# A helical minibinder against a Paenibacillus phage integrase domain

## The starting design and its binding site

The starting design is a 93-residue, four-helix minibinder against a phage integrase SAM-like domain-containing protein from Paenibacillus. No binding was measured: every structure and outcome here comes from prediction.

Target sequence: MSMIKEFEDWLIGNDNKILGRKLSKSSAYKYSRAINTISQDMIKEGLFEKSFYTNTSLQEIEKDILFIKNNKFFISKNQTGHNMYSVALDHFISFLQERD

Starting design: SEEEKIKEAKEILKIVDKLLDRLEKLGKSKSEKNQIKAYMILLAIKDLLAELVALGIVEHIEEIKKRAMRGAKKVFGDNKEIDEALKKLFANN

Predicted starting complex, target first:
């Protein structure tokens, strides 16, 4: 099973601890694909060589996500997206930490 | 389906409305206890707004943000530092 599908399934099966409710299948689909959209944006800008879904190092991914959150291209996209991309990244970190 | 997305969005909007009402009630006092509760409510609203965006239902987002920021300022204060923190929390610029 691909990591994108693993993350999507994890989102559906995992309660939001703040809200105590499950994410909808539609939102889980969008969040999992948002990670790839962010990866492709960073590749297009010459900052990354490959998608987060092909990286195997949690420490490297966590460092890269911190970098992304301070990157001007991401900040602009996240503002237009009303924080949806930042929320997707936060869920992705939680997913990776639980896989450890 | 589009009908399922609309149904899900209506459920989210009901939760958001209840959270905003709770936030307004907390704004009767600026106690540290109320500030902690308000912060948790604001994080919940942030997550719910992101879900609305993921569903493609964006017409209520700015109204919710404005209502949340007004409620938060009653609890935390209305100064430049609080205003900037709320703008960052809701990705406003």
């Amino acid at each position: 099973m691909s990591m994108i599908k693993e993350f999507e399934d994890w989102l559906i099966g995992n309660d939001n601890k703040i809200l105590g409710r499950k994410l909808s299948k539609s939102s889980a689909y969008k969040y999992s694909r948002a990670i790839n959209t962010i990866s492709q944006d960073m590749i297009k800008e010459g900052l990354f060589e490959k998608s987060f879904y092909t990286n195997t190092s949690l420490q490297e991914i966590e460092k890269d996500i911190l970098f992304i959150k301070n990157n001007k291209f991401f900040i602009s996209k996240n503002q237009t997206g009303h924080n949806m991309y930042s929320v997707a990244l936060d869920h992705f970190i939680s997913f990776l930490q639980e896989r450890d | 389906s589009e009908e399922e997305k609309i149904k899900e969005a209506k459920e989210i909007l009901k939760i958001v409305d209840k959270l905003l009402d709770r936030l307004e009630k907390l704004g009767k006092s600026k106690s540290e206890k109320n500030q902690i509760k308000a912060y948790m409510i604001l994080l919940a609203i942030k997550d719910l707004l992101a879900e609305l965006v993921a569903l493609g239902i964006v017409e209520h987002i700015e109204e919710i943000k404005k209502r949340a920021m007004r409620g938060a300022k009653k609890v935390f204060g209305d100064n430049k530092e609080i205003d900037e923190a709320l703008k960052k929390l809701f990705a406003n610029n």

The binder's second helix makes most of the contacts. It lies against a target loop carrying Asn16, Ile18, Leu19, Arg21 and Leu23, a helix carrying Ser27, Lys30 and Tyr31, and a patch around His82, Met84 and Val87. The binder's first helix reaches target Ser24 and Ser26, its third meets His82, and its C-terminal end rests near Gln79 and Asn83.

Mutations always refer to the binder, and each design is built on the best design so far.

## The second helix and its flanks

The first design combines E8R+E51Q+V53A. Binder Glu8 hydrogen-bonds to target Ser24, and Val53 packs against target His82 and Met84. Binder Glu51 forms a salt bridge with target Arg21, rests on Leu23 and has a backbone hydrogen bond with Tyr31. The variant is predicted to be far worse than the start, and its placement is uncertain. Glutamine cannot form the salt bridge and alanine offers less packing, though neither effect is isolated.

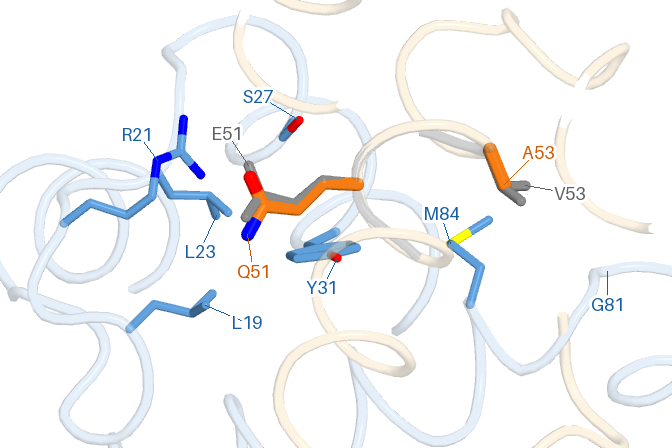
E51Q and V53A, overlaid on the earlier pose near target Arg21, Tyr31 and Met84, with old side chains gray, new ones orange and target residues blue. Throughout, dashed lines are the polar contacts of just the one model drawn; only those that persist from model to model count as bonds in the text.

V53M+A91Q changes the same valine, along with binder Ala91, which lies against target Gln79 and Asn83. The modelled complex weakens and has no reliable pose. Both replacements are longer and may crowd their sites.

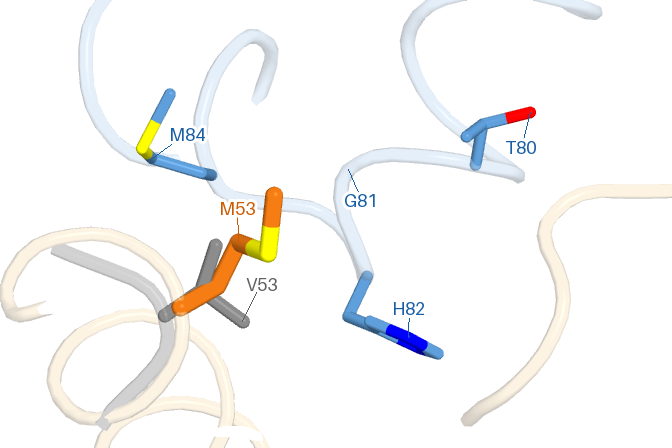
V53M beside target Gly81, His82 and Met84.

In A44E+N93Q, binder Ala44 starts out against target Leu19, while Asn93 only grazes target Gln79. The computed effect on binding is strongly unfavorable. No dependable placement emerges, perhaps because a charged glutamate suits the greasy Leu19 poorly.

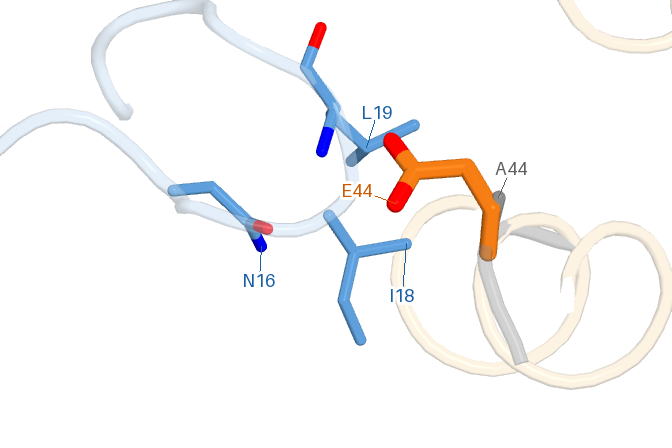
A44E, overlaid on the earlier pose near target Asn16, Ile18 and Leu19.

Next comes I15L+D47E+V53E. Binder Ile15 brushes target Arg21, Asp47 hydrogen-bonds to target Asn16, and Val53 sits on target His82 and Met84. Predicted binding increases greatly, making this the best design so far.

Binder Glu47 keeps the bond to target Asn16, adds one to His91, and packs against Ile18 and Leu19. Binder Glu53 hydrogen-bonds to target His82 while lying against Gly81 and Met84. Binder Leu15 remains peripheral. Elsewhere, binder Glu51 gains a bond to target Ser27, while Ala44, Lys65 and Ala91 each lose a contact. Both new glutamates plausibly help by reaching polar partners while their carbon stems pack, but the credit cannot be divided.

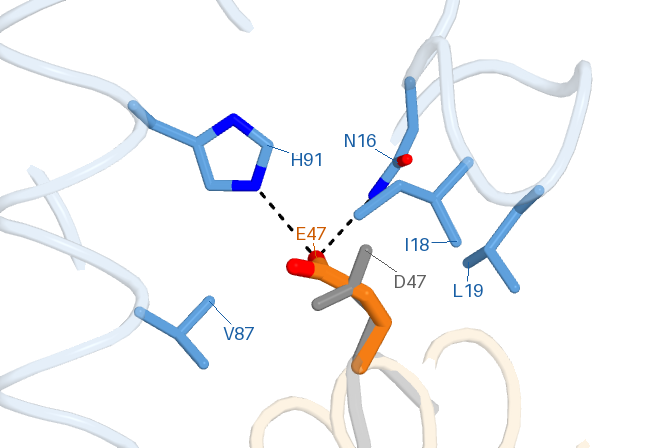
D47E among target Asn16, Ile18, Leu19 and His91.

## In and around the third helix

E59K+H60F changes binder Glu59, in a loop, and His60, in the third helix, neither of which steadily touches the target. Predicted recognition about equals that of the best design so far. The new side chains make no steady contact either, which probably explains the tolerance. Neither is kept.

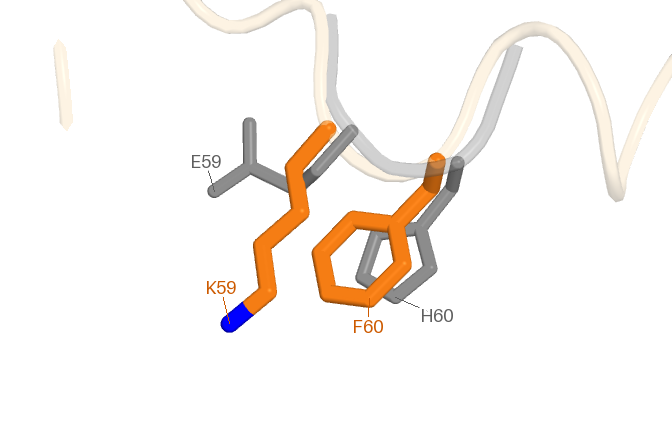
E59K and H60F, with no target residue close enough to draw.

E59K+M69R pairs the same charge reversal with a change at binder Met69, also out of steady contact. Predicted affinity roughly holds. Both new residues stay off the interface, and a hydrogen bond gained between binder Glu8 and target Ser26 brings no clear benefit. These mutations are also left behind.

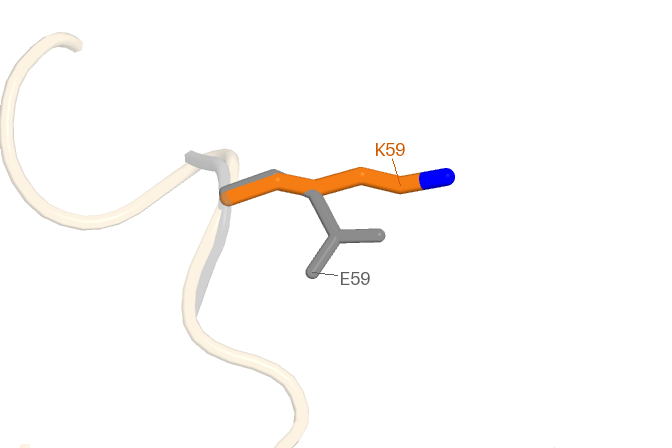
E59K, with no target residue within drawing range.

## The face toward Leu19 and Arg21

A44Y+L48N alters binder Ala44, now just skimming target Ile18 and Leu19, and Leu48, which packs on that same Leu19. Against the best design so far, the prediction is far worse, with no trustworthy pose. Tyrosine may be too bulky here, and asparagine gives up a hydrophobic contact.

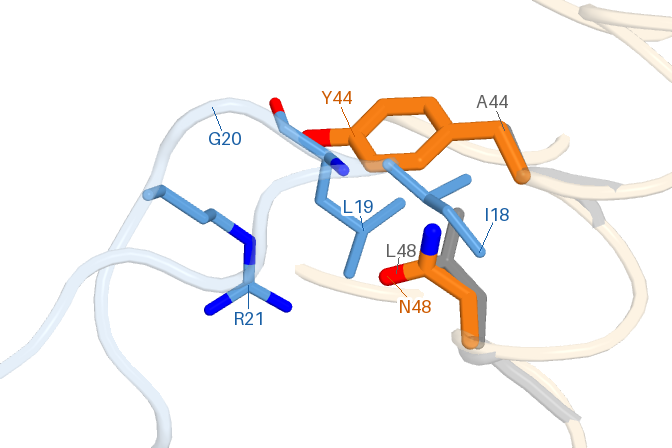
A44Y and L48N, overlaid on the earlier pose near target Ile18, Leu19 and Arg21.

E47F+E53Q replaces the binder glutamates that hydrogen-bond to target Asn16 and His91, and to His82, respectively. The modelled complex weakens sharply and cannot be placed with confidence. Phenylalanine's ring cannot make those bonds. Glutamine could, so its share of the loss is unclear.

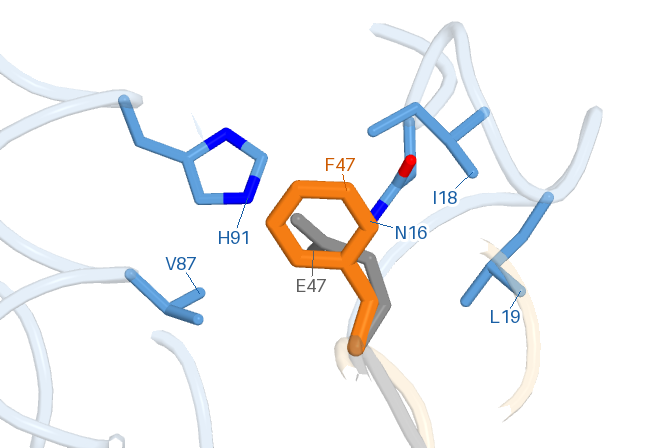
E47F, overlaid on the earlier pose near target Asn16, Leu19 and His91.

K46Y+E47L+E51T changes binder Lys46, which rests on target Asn83 and Val87, together with the glutamates paired with target Asn16 and His91, and with Arg21. The expected effect on binding is very unfavorable, and the pose is unresolved. Losing both carboxylates probably strips away polar anchors, although the tyrosine may also interfere.

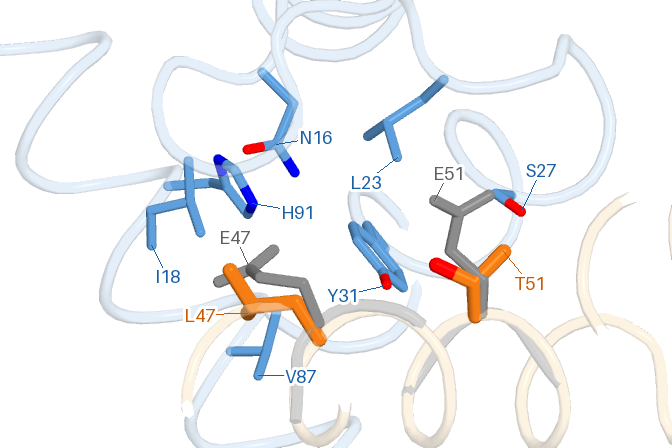
E47L and E51T, overlaid on the earlier pose near target Asn16, Leu23, Tyr31 and His91.

L15I+K46R+E51M involves binder Leu15, at the fringe of target Arg21, Lys46, against target Asn83 and Val87, and the salt-bridging Glu51. Computed binding drops steeply.

Binder Met51 packs on target Leu19 and Leu23 but loses the polar contacts, and Arg46 keeps only target Asn83. Binder Ile15 reaches target Leu19, while Glu47 and Leu48 lose it. Even a new salt bridge from binder Glu11 to target Arg21 does not compensate, suggesting that where the charge pair sits matters.

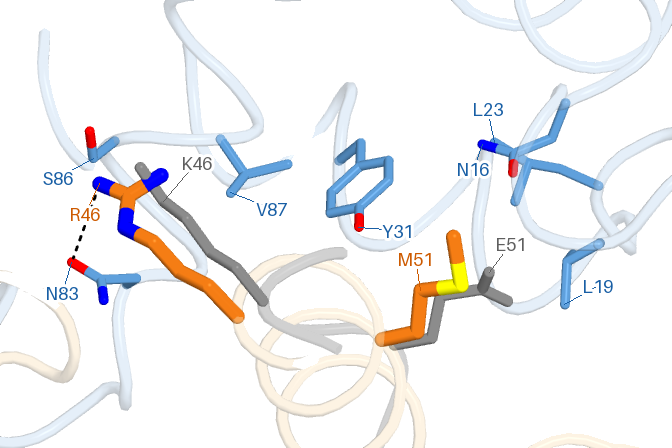
E51M and K46R near target Leu19, Leu23, Asn83 and Val87.

## The rim and the central contacts

L15V+N92Q changes two binder residues that only graze the target, Leu15 at Arg21 and Asn92 at Gln79. Predicted recognition improves, and this becomes the best design so far. Binder Val15 has no steady contact and Gln92 remains marginal. Binder Lys5, Glu8 and Glu51 lose contacts with target Ser26, Ser24 and Ser27, respectively. The contacts do not explain the gain.

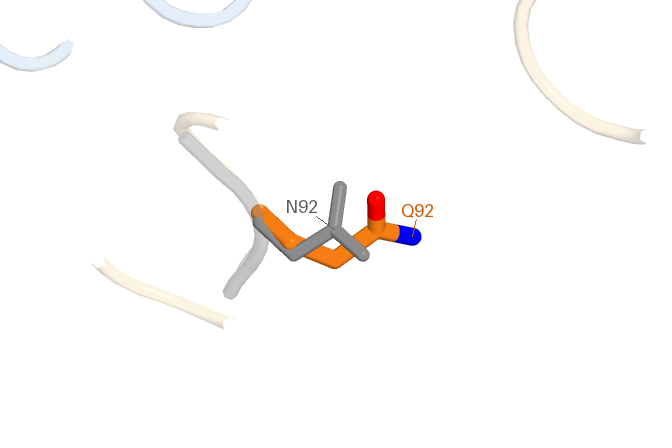
N92Q, with no target residue near enough to show.

L48M+E51H+A91P alters the binder's Leu48 on target Leu19, its Glu51 on Arg21 and its Ala91 on Gln79. Predicted affinity decreases greatly, leaving no reliable pose. Histidine lacks the negative charge that complements the arginine, and proline may distort the binder's tail.

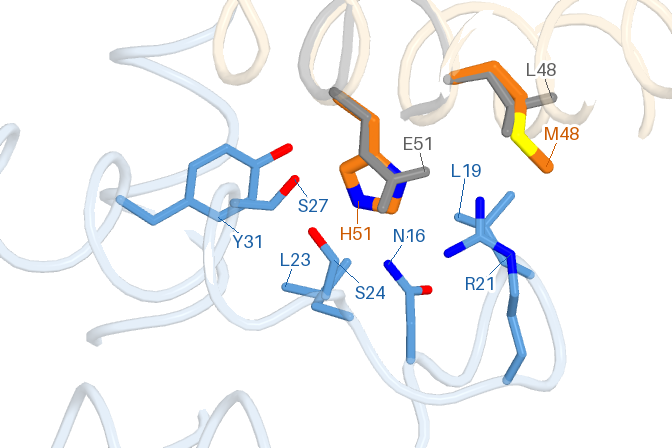
E51H and L48M, overlaid on the earlier pose near target Leu19, Arg21 and Tyr31.

In E8I+A54K, binder Glu8 starts with only faint contact to target Ser24 and Ser26, whereas Ala54 nestles against target Ser27, Lys30 and Tyr31. The design is predicted to be far worse than the best so far, with an uncertain placement. Lysine is the likelier cause, bringing bulk and positive charge to a snug site beside target Lys30.

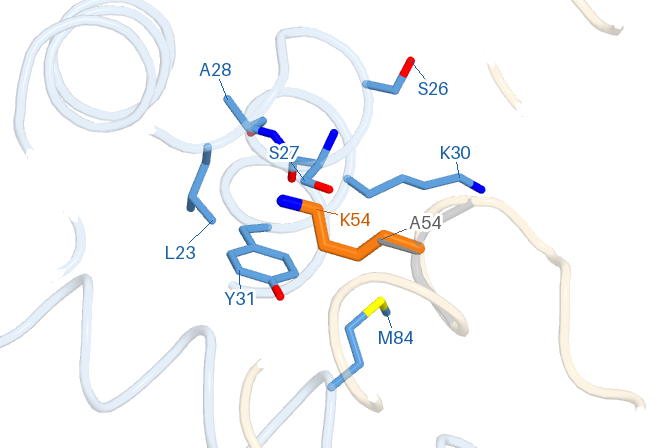
A54K, overlaid on the earlier pose near target Ser27, Lys30 and Tyr31.

I36E+E51R+A91R changes binder Ile36, which has no steady target contact, plus Glu51 at target Arg21 and Ala91 at target Gln79. The modelled complex weakens greatly and has no dependable pose. An arginine facing target Arg21 would turn attraction into repulsion, though the other mutations may contribute.

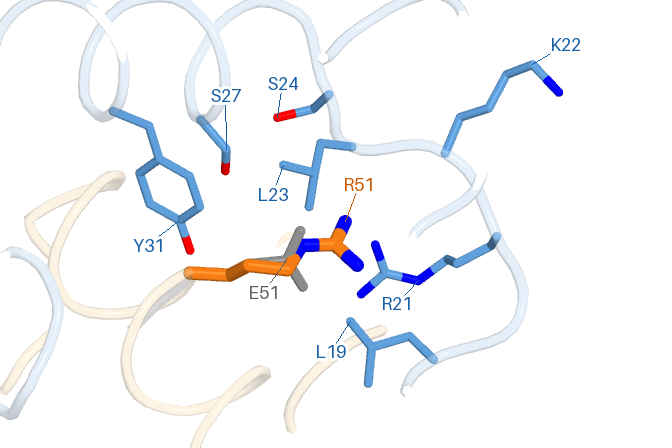
E51R, overlaid on the earlier pose near target Arg21, Leu23 and Tyr31.

## The His82 patch and the Leu19 loop

V15I+E53V+A91G restores the starting residues at binder positions 15 and 53 and trims Ala91, which rests on target Gln79. Binder Val15 has no steady contact, while Glu53 hydrogen-bonds to target His82. The computed effect on binding is strongly unfavorable.

Binder Val53 packs on target His82 and Met84 without that bond, Ile15 and Gly91 make only glancing contact, and Lys46 loses target Asn83. New contacts with target Ser24 and Ser26 do not make up the difference. Since binder Glu47 is still present, the result supports a role for Glu53 without isolating it.

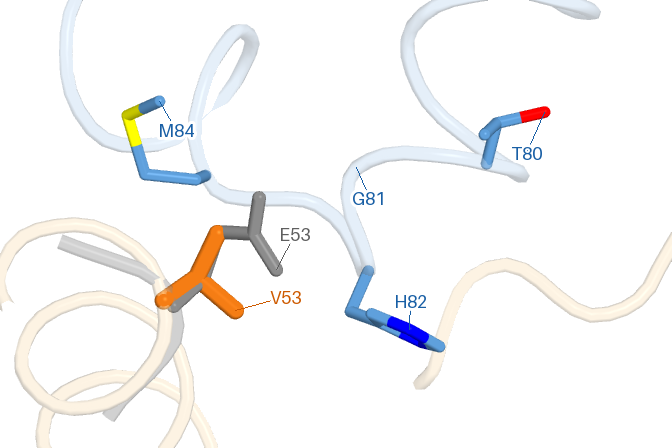
E53V beside target Gly81, His82 and Met84.

L48N+K65E changes binder Leu48, packed on target Leu19, and Lys65, which brushes target His82. Predicted binding falls sharply. Binder Asn48 hydrogen-bonds to target Arg21 instead of covering Leu19, Glu65 stays marginal, and Leu43 loses target Ile18. Binder Glu51 gains bonds to target Ser24 and Ser27, but these apparently cannot replace the hydrophobic packing.

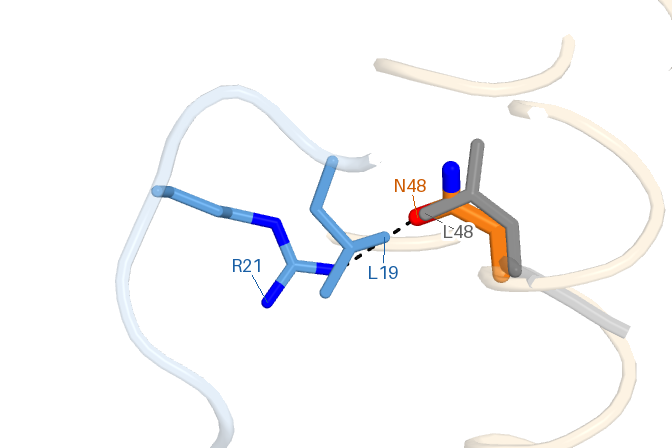
L48N beside target Leu19 and Arg21.

## The best design

The best design overall carries I15V+D47E+V53E+N92Q relative to the start. It is predicted to bind far better, with a confidently modelled interface in which binder Glu62 also hydrogen-bonds to target His82, and binder Asn93 to target Gln79.

Final sequence: SEEEKIKEAKEILKVVDKLLDRLEKLGKSKSEKNQIKAYMILLAIKELLAELEALGIVEHIEEIKKRAMRGAKKVFGDNKEIDEALKKLFAQN

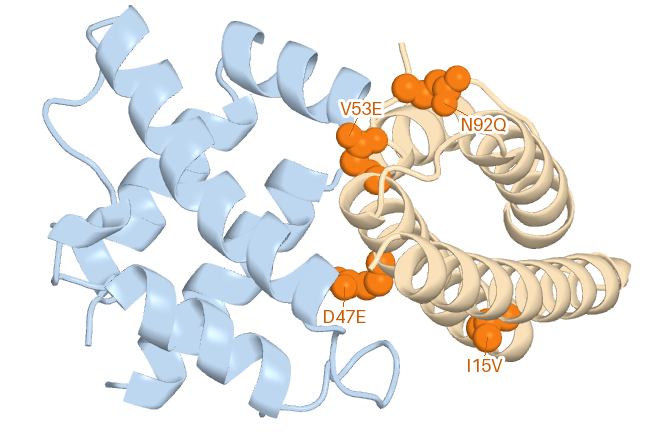
The final complex, with the target pale blue, the binder pale orange and side chains that differ from the start as orange spheres.

## What this target wants from a binder

The predictions favor a second helix presenting three glutamates: Glu47 toward target Asn16 and His91, Glu51 toward Arg21, and Glu53 toward His82. Around them, they favor hydrophobic binder residues at 43 and 48 to cover target Ile18 and Leu19, and Lys46 lying along target Asn83 and Val87. Small side chains appear to suit binder positions 44, 50, 54 and 91, although Ala50 is never varied. Binder positions 59, 60 and 69 tolerate the substitutions tried.

Every design carries several mutations, so these preferences are inferences. The predictions argue against removing the three carboxylates, adding bulk or charge at binder positions 44 and 54, and trading the packing on target Leu19 for extra hydrogen bonds.